Interviewer: The target is a DUF7053 domain-containing protein from Leotiomycetes.

Target sequence: MASILWSTHEVTTETPLSASATRSSALALLHDHATFQSQQPLVTHNEPISAPPKDSFLATKALSFCPEGTEPEYRSVTIEVPMGIFGTSTIVTHSAFVNTNDGMIVAFQAPMSLNGWSRWSVVKTESEGKAGLLLREQATLTGLRFLMPFVVGTEKKSHKEFQLNFAKRLESEVDGGAPGT

Starting binder: DEEFEEDEEGLYEFLREVTKHLNVEEAKSFLEIIVTVVMAFQLPPPSPSSIRFVKRIIEIFEEAARAQ

Predicted complex (target, then binder):
């Protein structure tokens, strides 16, 4: 499975959604992939792209989840990271999105054969004795072994922040679109 | 999170040691690898926390380059 230089890690991030959230509103927001990818300061480009080769990680992973007769949505994100006296690093990642009945699958491919994928789901749960909804991400990340503890920790914080912002956005949209409130 | 912060200091100390033995071009190449790996796993796009982590690593490499 993993080589000596590479390791694979699984990370789960969960966030309660507002009491006013519904399963359908949460799924509608998740399925808006452009919004899902938007709103980070270092992203300079975010656009749909054509399907990669069928034997690529993205296509193989994404198609394994697609219902017959459907296609993933493929997108590209460009991140520009200033590195002080070392100039600017430009990182292009490609992603594949597959909507599911309870959420979506997202896979990504970055330079140096770095890749990962995650399952996002809207889950019914009981928290502190109250029924509610939970946004769950279950991610599988493969990368350089010595960095992975820090990558996993950073990813947990980043995706928790994302999920909290998702919950706030969902609350705003539900209030604005709720029938009769 | 406290465990993560302790792991960060270990990583930073390791990077300070390794960078003492790198010239500027080697340091740039190694930094590009680290930044790429860290940022690639921030999908959805990077958050303030991940940007702060990367900035700290960049500062370590800059300090090493200035010491040469």
């Amino acid at each position: 499975m993993a080589s000596i230089l590479w390791s694979t890690h699984e990370v789960t991030t969960e966030t309660p959604l507002s009491a006013s959230a519904t399963r359908s509103s949460a799924l509608a927001l998740l399925h808006d992939h452009a919004t899902f990818q938007s709103q980070q300061p270092l992203v300079t480009h975010n656009e749909p792209i054509s399907a990669p080769p069928k034997d690529s990680f993205l296509a193989t992973k994404a198609l394994s989840f697609c219902p017959e007769g459907t296609e993933p949505e493929y997108r590209s994100v460009t991140i520009e990271v200033p590195m002080g006296i070392f100039g600017t690093s430009t990182i292009v990642t490609h992603s594949a999105f597959v909507n599911t009945n309870d959420g979506m699958i997202v896979a990504f491919q970055a330079p140096m054969s770095l890749n990962g994928w995650s399952r996002w789901s809207v889950v019914k749960t009981e928290s502190e004795g109250k029924a509610g909804l939970l946004l769950r991400e279950q991610a599988t990340l493969t990368g350089l072994r010595f960095l992975m503890p820090f990558v996993v920790g950073t990813e947990k914080k980043s995706h928790k922040e994302f999920q909290l912002n998702f919950a706030k956005r969902l609350e705003s949209e539900v209030d604005g679109g709720a029938p009769g409130t | 999170d406290e465990e993560f912060e302790e792991d960060e200091e270990g990583l930073y100390e390791f990077l300070r040691e390794v960078t003492k033995h790198l010239n500027v071009e080697e340091a740039k190449s190694f930094l590009e690898i680290i930044v790429t790996v860290v940022m690639a796993f921030q999908l959805p796009p990077p958050s303030p926390s991940s940007i702060r982590f990367v900035k700290r690593i960049i500062e370590i490499f800059e300090e090493a380059a200035r010491a040469q």

All structures and binding effects here are computed rather than measured, so they may be mistaken.

The first variant changes binder Asp7 to Trp and Ile33 to Tyr. The old residues touch target Phe150 and Met112, respectively. Does that help, hurt or make no difference?

Designer: It is predicted to be neutral, so the starting design stays. The rings keep those contacts and add target Pro149 and Leu144, but touching more surface brings no clear benefit.

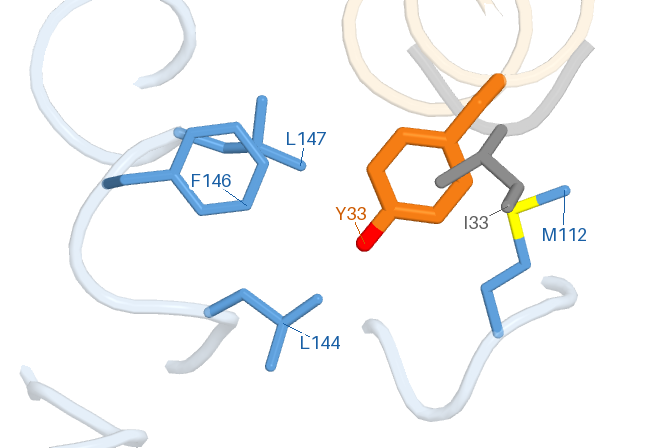
Binder Ile33 to Tyr near target Met112 and Leu144, with the old side chain gray, the new one orange and target residues blue. Here and below, any dashes link polar atoms that lie close in one sampled model; a bond that most other predictions lack is treated as absent in the text.

Interviewer: In the binder's third helix, Ile58 rests on target Met83, while Ala65 grazes target Ile85 and Phe86. What do Ile58 to Met and Ala65 to Leu do?

Designer: They impair predicted binding and are dropped. No reliable bound structure emerges, so contacts cannot explain the loss.

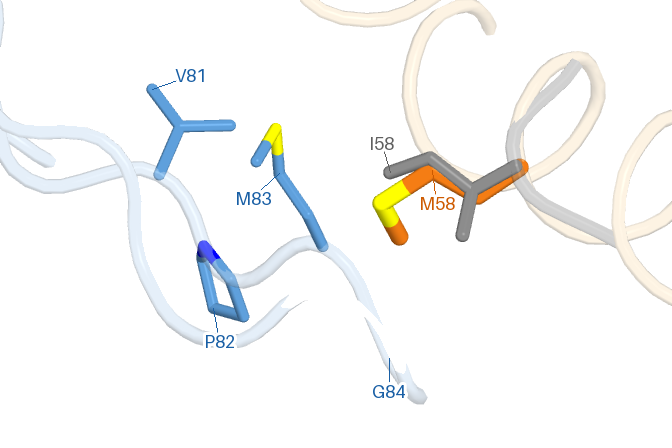
Binder Ile58 to Met near target Val81, Pro82 and Met83.

Interviewer: In the binder's second helix, Leu31 meets target Met83 and Phe86, and Ile33 meets target Met112. Would Leu31 to Phe with Ile33 to Glu loosen the hold?

Designer: Yes, greatly, according to the prediction. The binder's placement is uncertain. The ring may crowd its neighbours, or the charge may suit this oily surface poorly.

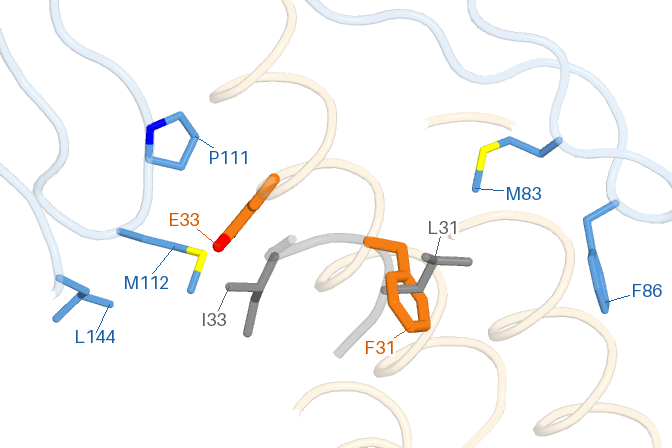
Binder Leu31 to Phe and Ile33 to Glu near target Met83, Phe86 and Met112.

Interviewer: What is your verdict on binder Val35 to Trp with Ala65 to Phe? The valine lies against target Val81 and Met83, and the alanine skims target Ile85 and Phe86.

Designer: Neutral; predicted binding is flat, and neither is kept. The tryptophan adds target Leu42 and Pro82, hydrogen bonding to the proline's backbone, while the phenylalanine meets target Phe86. The extra bulk seems merely tolerated.

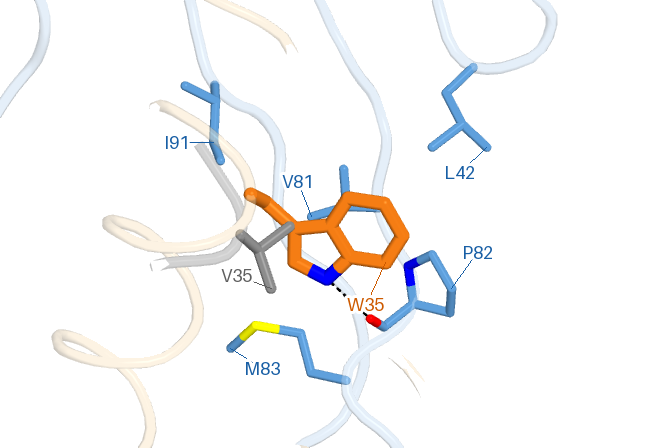
Binder Val35 to Trp near target Leu42, Pro82 and Met83, with the old binder overlaid on the new pose.

Interviewer: Binder Val37 touches target Leu114 and Leu147, and binder Ala40 brushes target Thr93, Phe108, Ala110 and Leu114. True or false: Val37 to Arg with Ala40 to Met strengthens binding.

Designer: False; modelled binding gets weaker. The methionine nestles among target Ile79, Ile91, Thr93 and Ala110. The arginine hydrogen bonds to the backbone of target Met112 but loses Leu147. A charge in these nonpolar surroundings may be costly, though either mutation could be responsible.

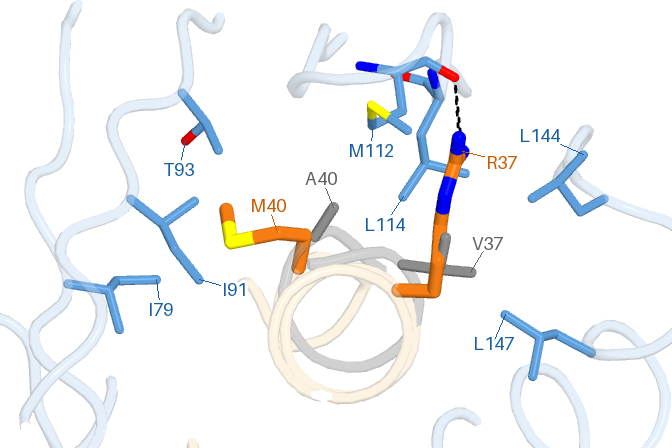
Binder Val37 to Arg and Ala40 to Met near target Ile91, Met112, Leu114 and Leu147.

Interviewer: How do you rate binder Leu31 to Gly alone, at the position facing target Met83 and Phe86?

Designer: It hurts predicted binding, and no dependable pose results. Glycine probably gives up hydrophobic packing and may also destabilize the helix.

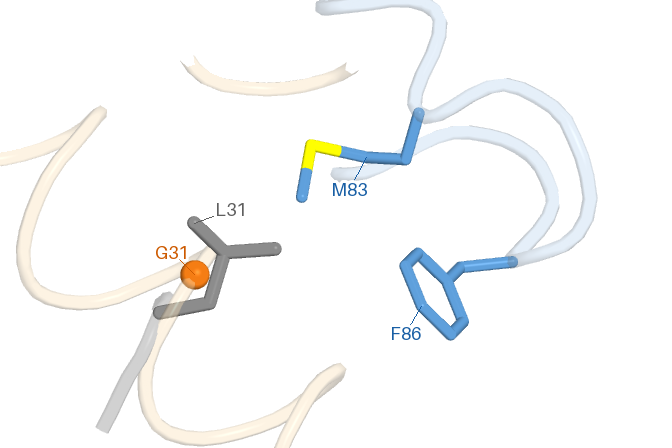
Binder Leu31 to Gly beside target Met83 and Phe86.

Interviewer: Binder Gln42 ends the second helix and hydrogen bonds to target Ser158. Explain what Gln42 to Lys does.

Designer: It leaves computed binding about the same, so glutamine stays. The lysine loses that bond and only grazes target Glu155 and His159. A new hydrogen bond from the backbone of binder Leu43 to target Gln40 may compensate.

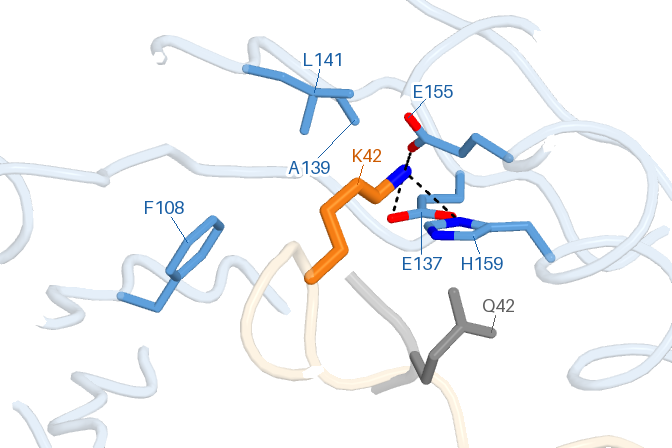
Binder Gln42 to Lys near target Glu155 and His159, with the old binder overlaid on the new pose.

Interviewer: Binder Glu62 touches target Ile85 and Phe86, hydrogen bonding to the former's backbone, and binder Val37 meets target Leu114 and Leu147. Would you expect Val37 to Ile with Glu62 to Lys to loosen the hold?

Designer: Yes, the predicted hold loosens. The binder shifts: the isoleucine keeps only target Leu114, the lysine just brushes target Met83 and Gly84, and binder Asp7 leaves target Phe150. Losing the glutamate's anchor may contribute, but its effect is not isolated.

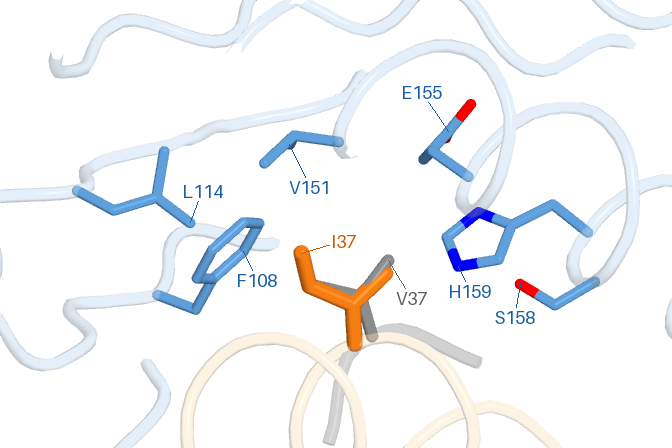
Binder Val37 to Ile near target Leu114 and Val151, with the old binder overlaid on the new pose.

Interviewer: Binder Val35 contacts target Val81 and Met83, while Ser47, in the binder's loop, hydrogen bonds to target Ser158 and Glu161. Your verdict on Val35 to Phe with Ser47 to Lys?

Designer: Unfavourable; expected binding goes down, with no trustworthy pose. Since an earlier variant tolerates a larger ring at position 35, the loss of the serine is a plausible but unproven cause.

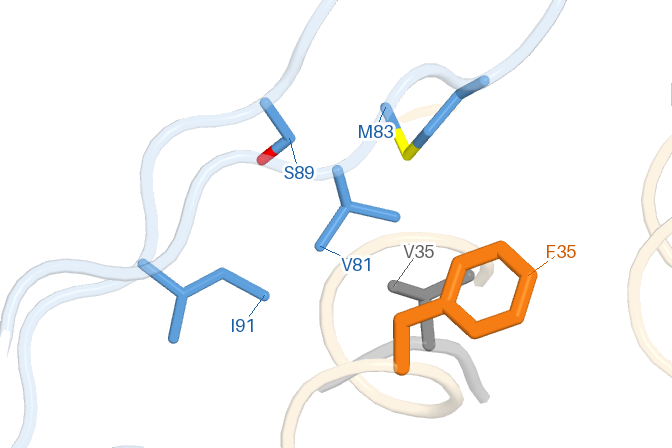
Binder Val35 to Phe near target Val81, Met83 and Ile91.

Interviewer: Binder Val35 and Ile58 both touch target Met83. True or false: Val35 to Trp with Ile58 to Lys strengthens binding.

Designer: False; predicted binding is far weaker, and the bound arrangement is unclear. This tryptophan is tolerated alongside binder Phe65, so suspicion falls on the lysine, which puts a charge at a hydrophobic contact.

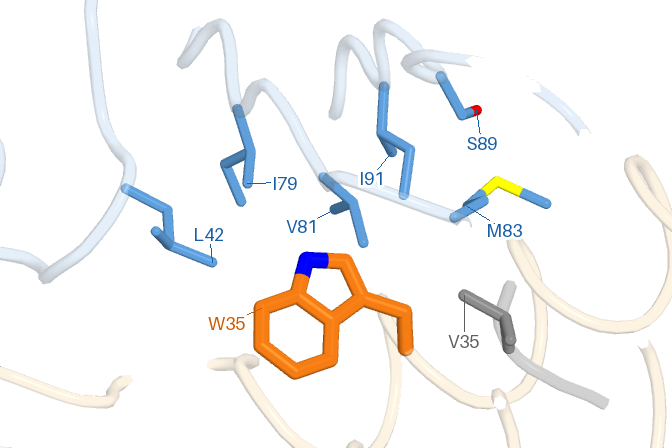
Binder Val35 to Trp near target Leu42, Val81 and Met83.

Interviewer: The start remains the best design so far. Rate binder Val37 to His, where the valine touches target Leu114 and Leu147.

Designer: It helps greatly in the prediction, giving a new best design so far. Histidine keeps both contacts, adds target Leu144 and Val151, and hydrogen bonds to the backbone of Leu144. Its flat, often uncharged ring probably fills the site while satisfying a polar group, a combination seen with neither arginine nor isoleucine.

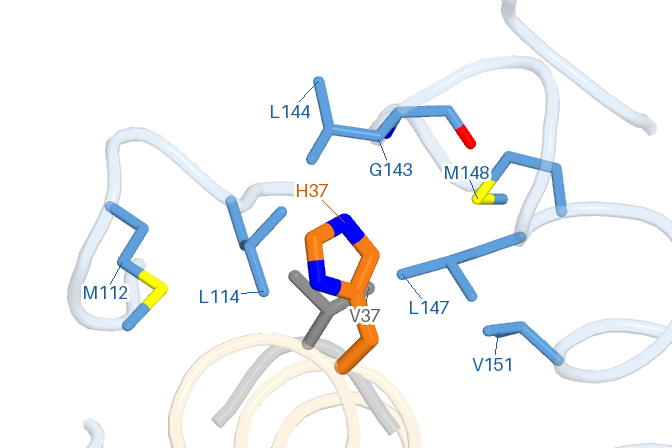
Binder Val37 to His among target Leu114, Leu144, Leu147 and Val151.

Interviewer: With His37 carried forward, what does binder Pro45 to Tyr do? This loop proline touches target Gln37, Gln40 and Val43.

Designer: Modelled binding is essentially unchanged, so it is not kept. The tyrosine reaches target Trp120, His159 and Phe162, and its backbone bonds to target Ser158. Binder Pro44, however, loses target His159 and Phe162, so the loop may simply trade contacts.

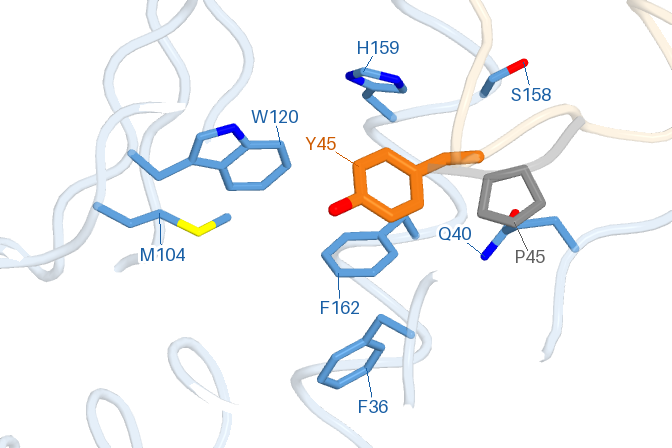
Binder Pro45 to Tyr near target Trp120, His159 and Phe162.

Interviewer: Would binder Ile34 to Glu with Pro45 to Leu loosen the hold? The isoleucine rests on target Leu147, and the proline on target Gln37, Gln40 and Val43.

Designer: Yes, the predicted loss is large. The glutamate still touches target Leu147 and the leucine finds target Phe36, Trp120 and Phe162, but the binder's second helix loses contacts at target Val81, Met83 and Ser89. A charge against a hydrophobic residue is the likelier culprit, given that position 45 tolerates tyrosine.

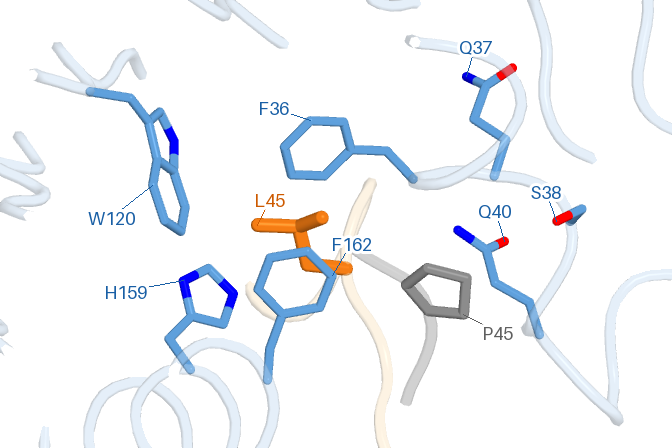
Binder Pro45 to Leu near target Phe36, Trp120 and Phe162.

Interviewer: Binder Ser49, in the third helix, hydrogen bonds to target Glu161. What verdict would you give Ser49 to Asp?

Designer: Neutral; computed binding is flat, and serine stays. The aspartate swaps that bond for a salt bridge with target Lys157, perhaps an even exchange.

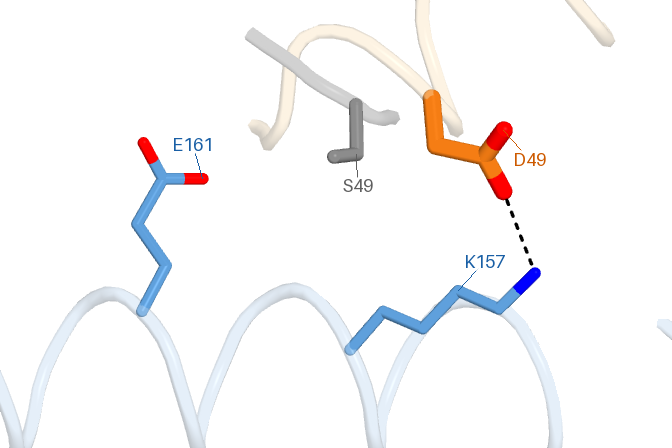
Binder Ser49 to Asp beside target Lys157 and Glu161.

Interviewer: Binder Ala27 touches target Phe86, and binder Pro45 still meets target Gln37, Gln40 and Val43. True or false: Ala27 to Met with Pro45 to Gly strengthens binding.

Designer: True, predicted binding improves, and both are carried forward. The methionine stays on target Phe86. The glycine makes little contact, but binder Pro44 gains target Phe36 and Gln37. Fuller coverage of the phenylalanine or a more flexible loop could explain the gain.

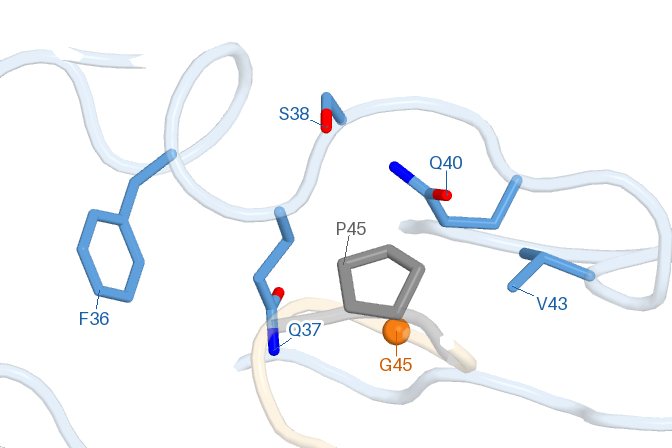
Binder Pro45 to Gly near target Phe36, Gln37, Gln40 and Val43.

Interviewer: Binder Lys55, in the third helix, has no consistent target contact. Does Lys55 to Arg help, hurt or neither?

Designer: Neither, by prediction, so lysine stays. Arginine finds no lasting partner either and keeps the same charge, which probably explains the result.

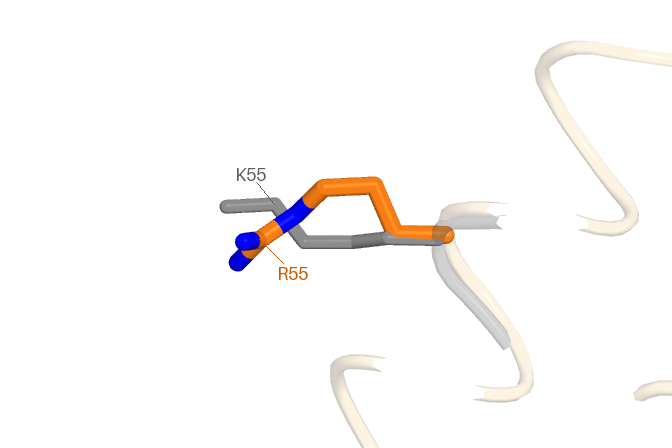
Binder Lys55 to Arg, with no target residue close enough to draw.

Interviewer: In the best design so far, binder Asp7 touches target Phe150 and binder Pro46 touches target Ile79. Explain the effect of Asp7 to Met with Pro46 to Ala.

Designer: They enhance predicted binding, and both are kept. The methionine covers target Pro149 and Phe150, the alanine makes only glancing contacts, and the backbone of binder Phe41 gains a hydrogen bond to target His159. Tryptophan at position 7 reaches the same pair in a neutral variant, so that contact may not suffice, and loop adjustment could matter too.

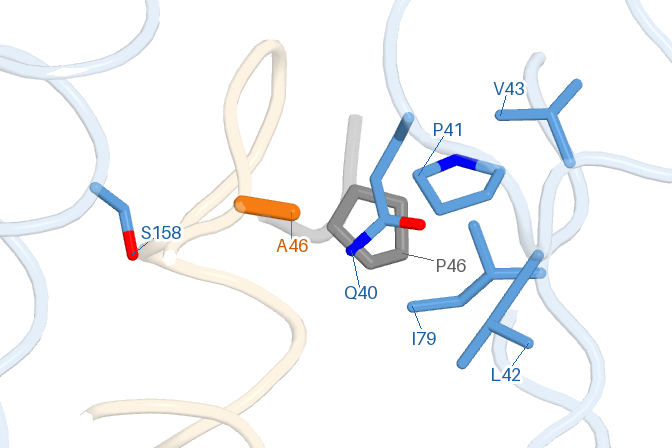
Binder Pro46 to Ala near target Gln40, Pro41 and Ile79.

Interviewer: Binder Glu8 skims target Phe150, and binder Val38 now touches target Thr154. Would Glu8 to Gln with Val38 to Leu loosen the hold?

Designer: No, the modelled hold tightens, and both are kept. The glutamine remains peripheral, while the leucine settles against target Phe150 and Val151. Its longer hydrophobic reach is a plausible reason, though removing the glutamate's charge may also count.

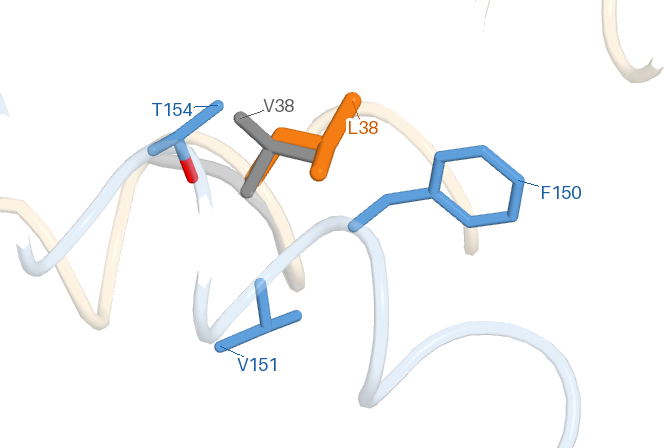
Binder Val38 to Leu near target Phe150, Val151 and Thr154.

Interviewer: Which design is best overall?

Designer: The one combining Asp7 to Met, Glu8 to Gln, Ala27 to Met, Val37 to His, Val38 to Leu, Pro45 to Gly and Pro46 to Ala. It is predicted to bind far better than the start, with a confidently modelled interface.

Final binder: DEEFEEMQEGLYEFLREVTKHLNVEEMKSFLEIIVTHLMAFQLPGASPSSIRFVKRIIEIFEEAARAQ

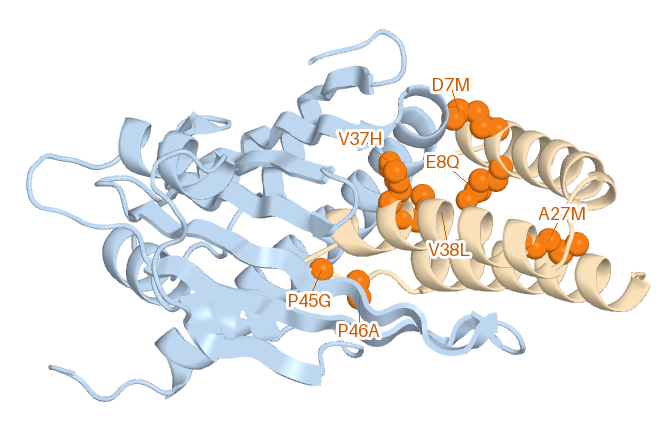
The final complex, with the target pale blue, the binder pale orange and side chains that differ from the start as orange spheres.

Interviewer: What does this target want from a binder?

Designer: The predictions favour a largely hydrophobic face on the second helix. Binder Met27, Leu31 and Val35, backed by Ile58 and Phe61 from the third helix, cover the target's Val81, Met83 and Phe86 patch. Binder Ile33, Ile34, Leu38 and Phe41 meet target Met112, Leu147, Phe150 and Phe108, respectively, and binder Phe4, Met7 and Leu11 gather around target Phe150.

They also favour polar groups that reach the target's backbone. Binder His37, the only mutation that improves predicted binding on its own, bonds to target Leu144, and binder Glu62 bonds to target Ile85. Small residues are favoured at binder loop positions 45 and 46, though each comes paired with another mutation.

The predictions argue against stripping the side chain from binder position 31 and, on the evidence of paired mutations, against charges at 33, 34, 37 and 58 or lysine at 47 and 62. Extra aromatic bulk can add contacts without improving predicted binding.